# Mutating a minibinder against a bS18 acetyltransferase

The target was [ribosomal protein bS18]-alanine N-acetyltransferase from unclassified Bacillota.

Target sequence: MIIRAMNEQDIDEVLLLEKELFTAPWNREHFLFELNENPFSLCLVGTVNDRIIAASCAWIIYDRAEISTIGVHKSHQRKGYARTMLDKIHRHAAMNGVHQIFLEVRVSNQPAIALYESYGYKITKVRKNYYSDNHEDAYEMMAEVKKLVR

Starting binder sequence: RRSRKKHEGLIELFRAFKSPAKQFDADQAEFAFGLITEIIFRFPAGKFASADDFLDEAREIIREYEEDPDAAEEAFRKLLEELVKEGALEELLQ

Here is the predicted structure of the unmutated complex.
């Protein structure tokens, strides 16, 4: 998988991925905001054979970051691609002096929770009725960014 | 993943700081977006009980930024402390 910056020409493919992965998908205007209006945004796509199979957006702001979305196409899951995307986000965060990265995850999404725990994320808060589609709670999770790797 | 509703709310908040009635340069906009995000990382989503009041004070801090960045940061810290006294810090302390 090749990871590169998202651009406007990617959005149609990203929207198809969104609709396959999420019950409340973001729309075109949400991604256009990230690309054109948000100076803190890091939006990435992962490609295999020039096809977008993974996408992420993160906000990197001073010494903190938040992963706002991350997803891998269903046909390419469980191949380490979500981990590869996370590695890239954490590397960018470390290079930009980030100390803490935050994210939110459905309490029912145990595979994602386990993946984040393997990156040192810990549950810091329960956000009640966070997801409008089914009123599911979210965990807020936080990891400290490691600055030195030997 | 951030919920669509929260993401839409953050977009609206960011665009409120860029209101056409206010002329902020790129450095001021980046500072304002950082201030908004600090609040959002530290406070419950959707719990700005007086969003218009917060936006008015935040705009004043942004307007002062070019003249005295240290004073603007201190004013923002005081604004955060008042919002925390209204309920949000209790969540962090428990």

All structures and outcomes were computed rather than measured, with each effect judged by comparing predicted interfaces.

## Candidate 1: F14Y, F33D and F43H

Together, F14Y, F33D and F43H were predicted to impair binding and were dropped. Binder F14, in helix 1, had rested against target F33, E37 and P39, while binder F33, in helix 2, had met target F33, N38, F40 and W59. The binder's loop residue F43 had no consistent partner.

The mutant could not be placed reliably on the target. Putting a charged aspartate against a largely aromatic surface seemed the likeliest cost, but no single mutation could be blamed.

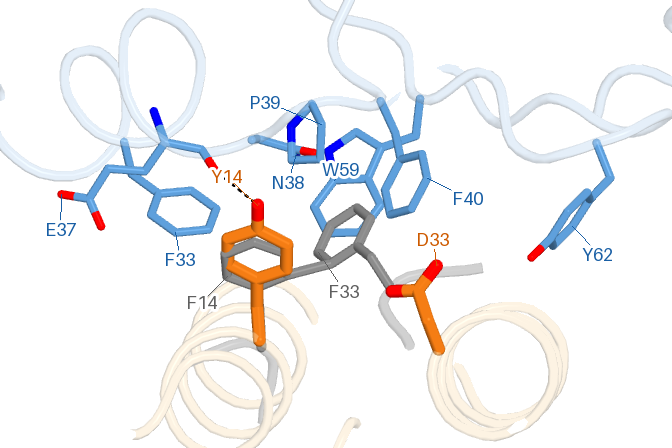
Binder mutations F14Y and F33D near target F33, P39, F40 and W59, with old side chains in gray, new ones in orange and target residues in blue. Each close-up shows one of several predicted models, with close polar atoms joined by dashes; the text counts only contacts that most of the models share.

## Candidate 2: E8R

E8R gave a predicted loss, so the parent sequence stood. In helix 1, binder E8 had leaned on target H30 and hydrogen-bonded to it. Arginine's side chain cannot replace glutamate's as a hydrogen-bond acceptor, which may have mattered, although the new complex was too uncertain to inspect.

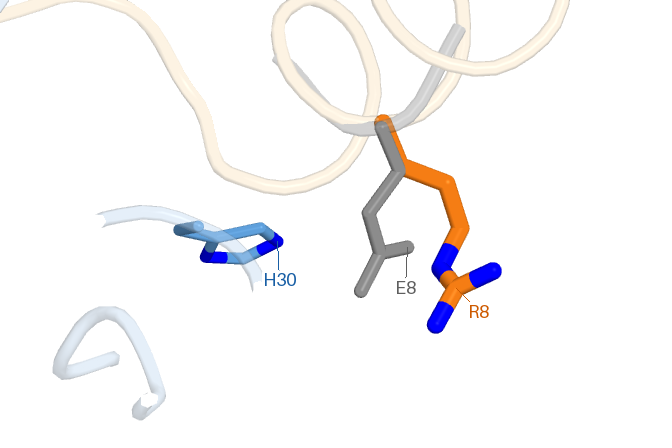
Binder mutation E8R beside target H30.

## Candidate 3: R1Y, H7F and R15H

The combination of R1Y, H7F and R15H was predicted to impair binding and was discarded. The binder's N-terminal R1 had lain against target F22, W26 and T69, forming a salt bridge with E18 and hydrogen bonds to T69 and the A24 backbone. In helix 1, binder H7 had hydrogen-bonded to target E34, and binder R15 had paired with target E37.

No dependable binding geometry emerged. Each mutation removed the partner of an acidic target residue, a plausible shared cost.

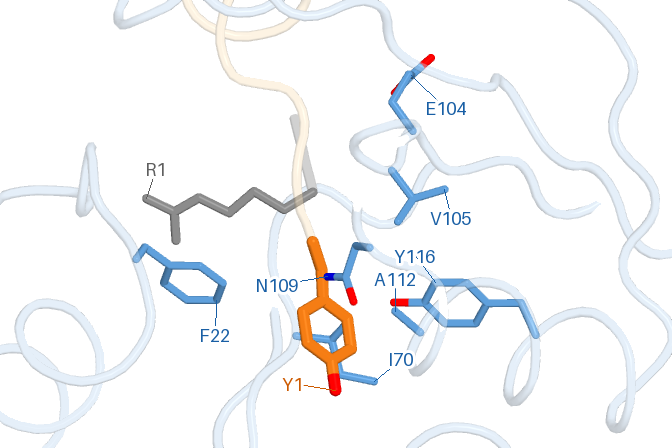
Binder mutation R1Y among target F22, I70, E104 and V105.

## Candidate 4: I40V

I40V left predicted binding about the same and was not adopted. Binder I40, in helix 2, had only grazed target R127, and the shorter valine made no lasting contact. There was apparently little to lose here.

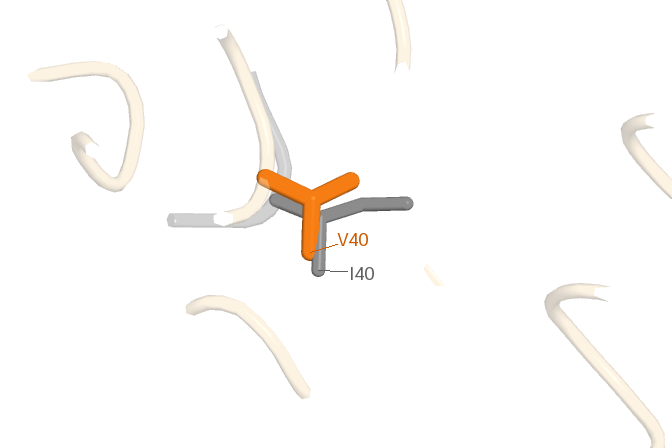
Binder mutation I40V, with no target residue near enough to show.

## Candidate 5: S3Q

S3Q brought a predicted loss, and serine stayed. In the binder's N-terminal loop, S3 had nestled against target Y130 and Y131, with a backbone hydrogen bond to Y130. Glutamine may have been too large for that space, though there was no trustworthy mutant structure to check.

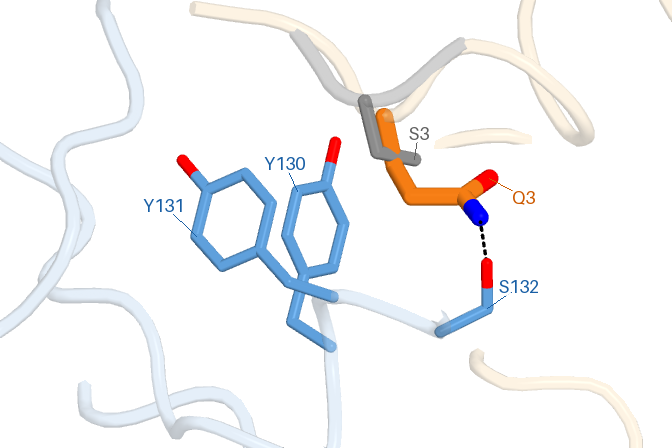
Binder mutation S3Q beside target Y130, Y131 and S132.

## Candidate 6: R2M

R2M was predicted to improve binding and entered the parent sequence. In the N-terminal loop, binder R2 had touched target W59 and S68 and formed a salt bridge with E66. Methionine kept only the S68 contacts, including a hydrogen bond between the backbones.

Elsewhere, binder F41 gained target W59 and lost A65, while binder F31 reached target Y62. An uncharged residue at position 2 may have let helix 2 settle differently, outweighing the lost salt bridge.

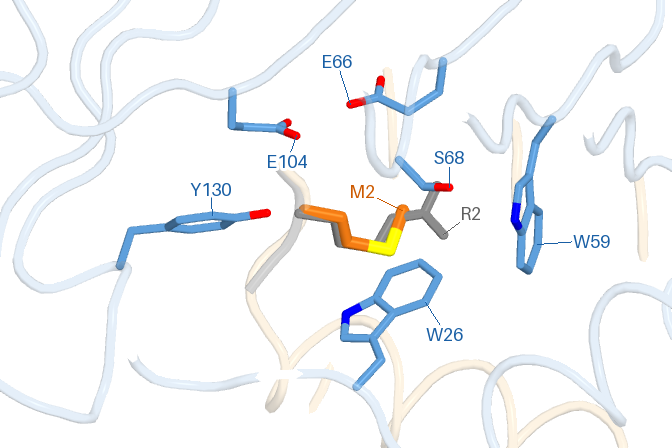
Binder mutation R2M with target W59, E66 and S68.

## Candidate 7: F43V

F43V was predicted to impair binding and was set aside. The binder's loop residue F43 had merely brushed target K125 and R127, and valine held no regular contact. However, binder E30 also lost target P39, and binder F31 lost target Y62. The large ring may therefore have helped to position helix 2.

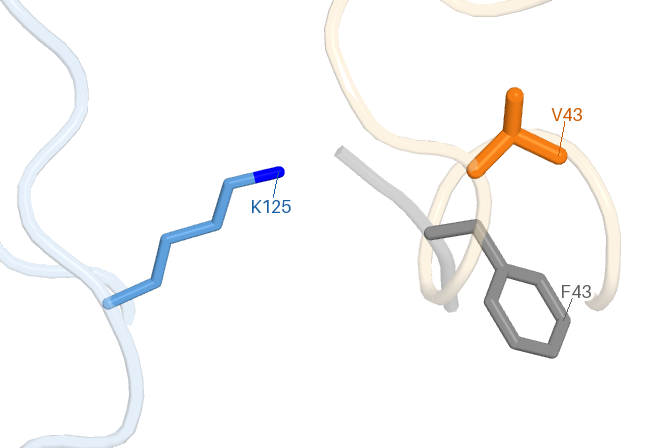
Binder mutation F43V near target K125.

## Candidate 8: R15K

With R15K, predicted binding was essentially unchanged, and the parent sequence kept arginine. Binder R15, in helix 1, had formed salt bridges with target E29 and E37, and lysine maintained neither. Those pairs seemed to contribute little, as often happens when water competes for charged groups.

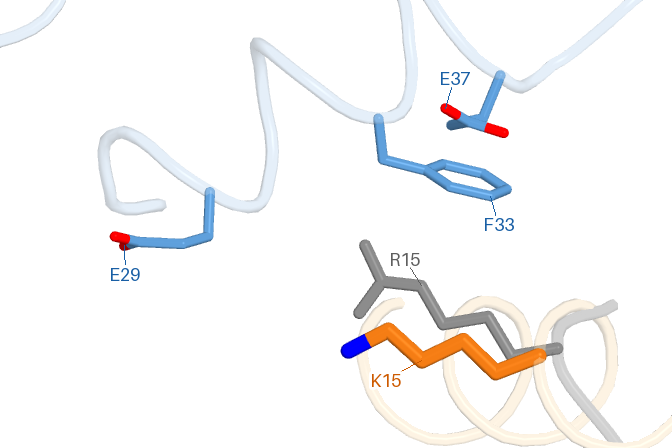
Binder mutation R15K near target E29, F33 and E37.

## Candidate 9: E30Y

E30Y was neutral in the prediction and was not carried forward. Either side chain lay against target P39 from helix 2, suggesting that this contact needed no particular charge. Binder F31 lost its backbone hydrogen bond to target Y62 without evident cost.

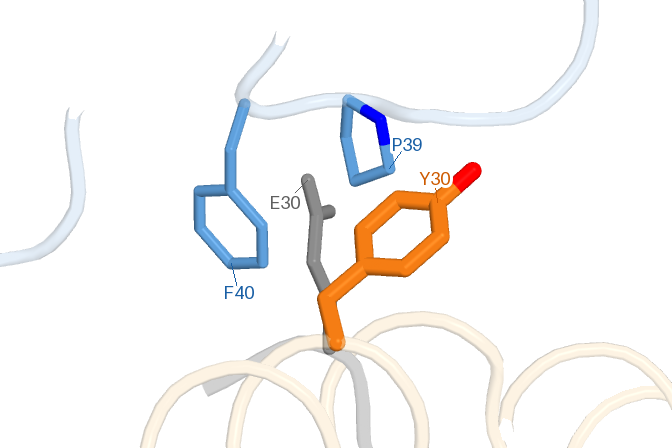
Binder mutation E30Y beside target P39 and F40.

## Candidate 10: K5M, I11L and F31Y

K5M, I11L and F31Y together produced a large predicted loss and were rejected. In helix 1, binder K5 had skimmed target S132, and binder I11 had sat against target H30 and F33. In helix 2, binder F31 had contacted target Y62. Two of the mutations looked conservative, yet the binder's placement became uncertain, leaving the cause unresolved.

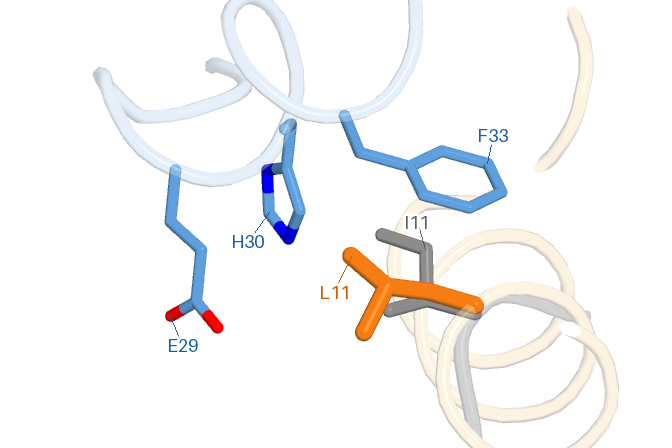
Binder mutation I11L near target E29, H30 and F33.

## Candidate 11: K18N, P44S and Q94R

K18N, P44S and Q94R together produced a predicted gain, and all joined the parent sequence. In helix 1, binder N18 gave up lysine's faint contact with target E37. The binder's loop residue P44 had grazed target K125 and R127, whereas serine grazed only R127. The binder's C-terminal position 94 had no stable partner either way.

Binder E38 no longer sat near target D63, perhaps easing repulsion, while binder F31 lost target Y62. The mutated residues' own contacts did not explain the gain.

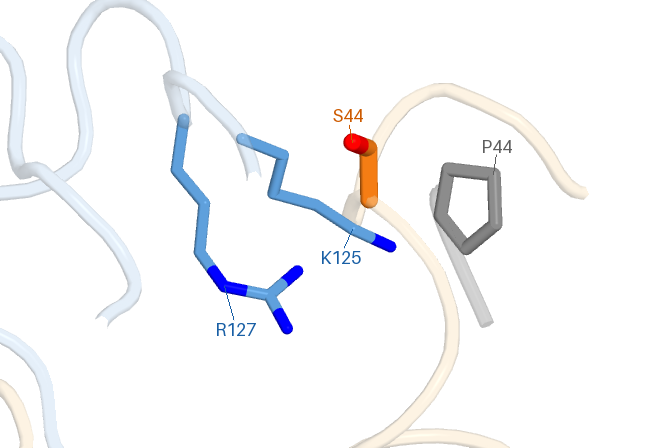
Binder mutation P44S near target K125 and R127.

## Candidate 12: R1M

R1M was predicted to impair binding severely and was not kept. At the binder's N-terminus, methionine still touched target F22 and T69 and preserved backbone hydrogen bonds to E104 and Y131. It lost the salt bridge to target E18, the contact with W26 and the hydrogen bonds to A24 and T69. This site appeared to need arginine's charged, hydrogen-bonding tip as well as its long hydrocarbon stem.

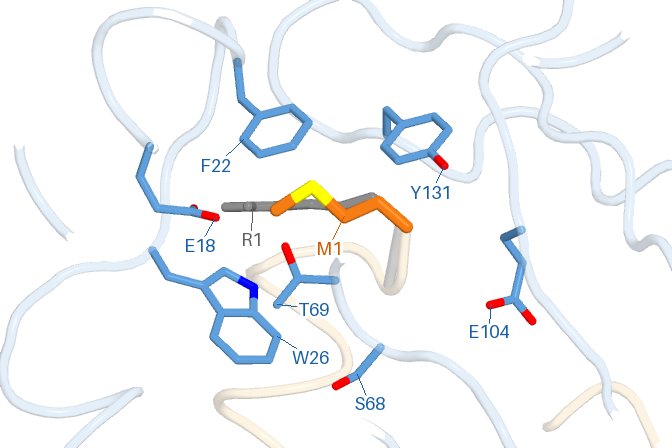
Binder mutation R1M among target E18, F22, W26 and T69.

## Candidate 13: T37S

T37S yielded a predicted gain and passed into the parent sequence. In helix 2, binder T37 had touched target W59 and I61. Serine, one methyl group smaller, retained only W59, and binder E38 lost target Y62. The smaller residue may have fitted more comfortably, but the contacts alone did not account for the improvement.

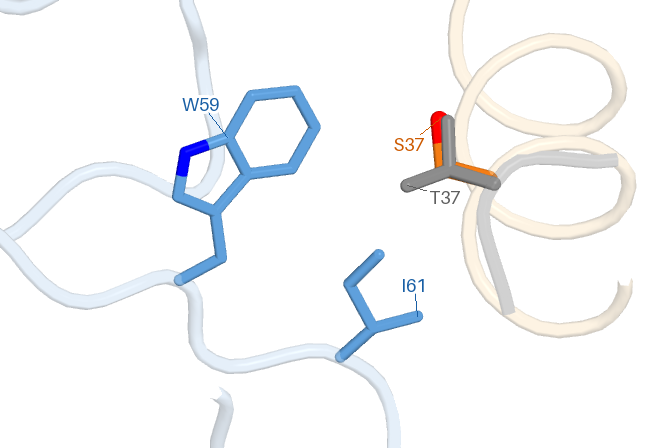
Binder mutation T37S beside target W59 and I61.

## Candidate 14: R1M

R1M, now made in the parent sequence carrying S37, gave a large predicted loss and was discarded. The same interactions with target E18, A24, W26 and T69 disappeared. New contacts elsewhere, including a salt bridge from binder R15 to target E29, did not compensate, strengthening the case for binder R1 as an anchor.

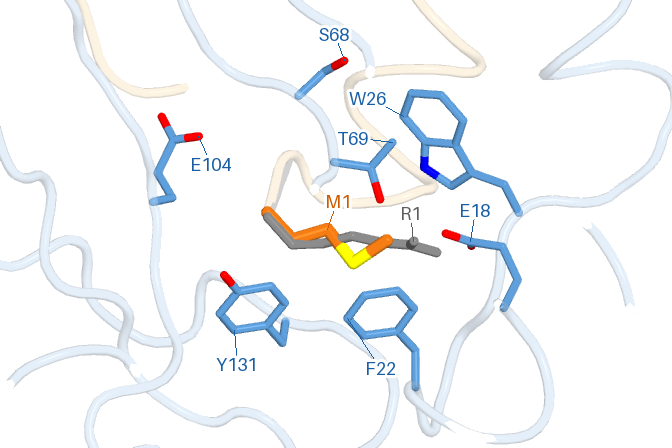
Binder mutation R1M with target E18, W26, T69, E104 and Y131.

## Candidate 15: L10K

L10K was predicted to impair binding sharply, so leucine remained. Binder L10, in helix 1, had rested on target W59. Lysine kept that contact and added a salt bridge to target E66, while binder K6 paired with target E104.

However, binder F41 left target W59, and the backbone hydrogen bonds linking binder F41 to target R127 and binder R42 to target K125 vanished. A charge in this hydrophobic cluster probably cost more than the new salt bridges returned.

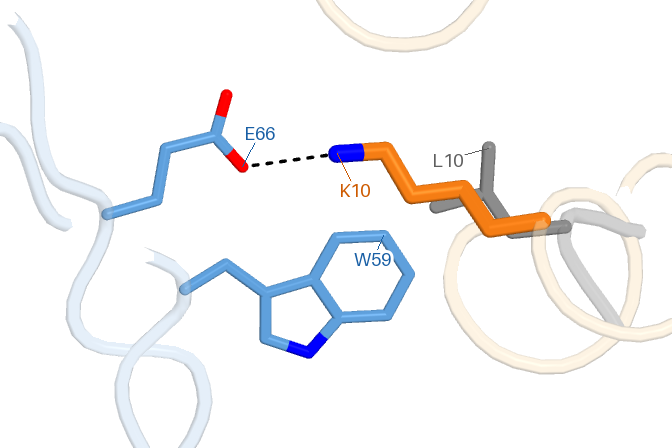
Binder mutation L10K beside target W59 and E66.

## Candidate 16: H7Y, L10K and I11M

Combining H7Y, L10K and I11M in helix 1 led to a large predicted loss, and none was retained. Binder Y7 kept histidine's contacts with target W26, H30 and E34, adding W59 and a hydrogen bond to the H30 backbone. Binder M11, like isoleucine, met target H30 and F33, and binder K10 again paired with target E66.

Meanwhile, binder S37 and F41 both lost target W59. L10K alone had been very costly and could have explained this result, so the effects of the other two remained unknown.

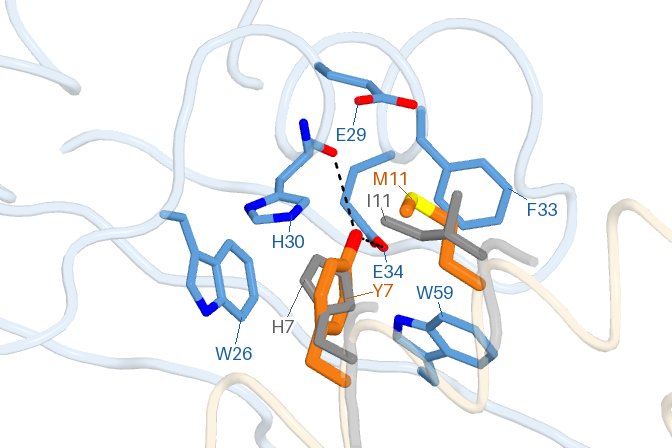
Binder mutations H7Y and I11M among target W26, H30, F33, E34 and W59.

## The final design: R2M, K18N, T37S, P44S and Q94R

Candidate 13 was the best overall, with a large predicted gain over the starting binder.

Final sequence: RMSRKKHEGLIELFRAFNSPAKQFDADQAEFAFGLISEIIFRFSAGKFASADDFLDEAREIIREYEEDPDAAEEAFRKLLEELVKEGALEELLR

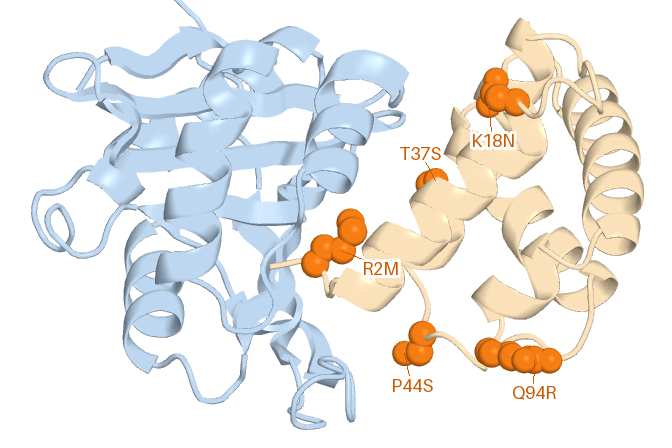
The final complex, with the target in pale blue, the binder in pale orange and the mutated side chains as orange spheres.

## What this target wanted from a binder

The predictions most clearly favored arginine at binder position 1, reaching target E18, and a hydrophobic residue such as leucine at position 10, against target W59. In the N-terminal loop, they preferred methionine to arginine at position 2 and a small serine at position 3. They also favored glutamate over arginine at binder position 8, beside target H30, and serine over threonine at position 37.

Binder H7, I11 and F14 covered the target surface around H30, F33 and E34, while binder F33 and F41 supplied aromatic contacts to target W59. None of these five was mutated alone, so their exact requirements stayed open. Binder positions 15, 30 and 40 tolerated the single mutations tried.

The predictions argued against removing the charged tip of binder R1, shrinking binder F43 or putting lysine at position 10, even where it formed an extra salt bridge.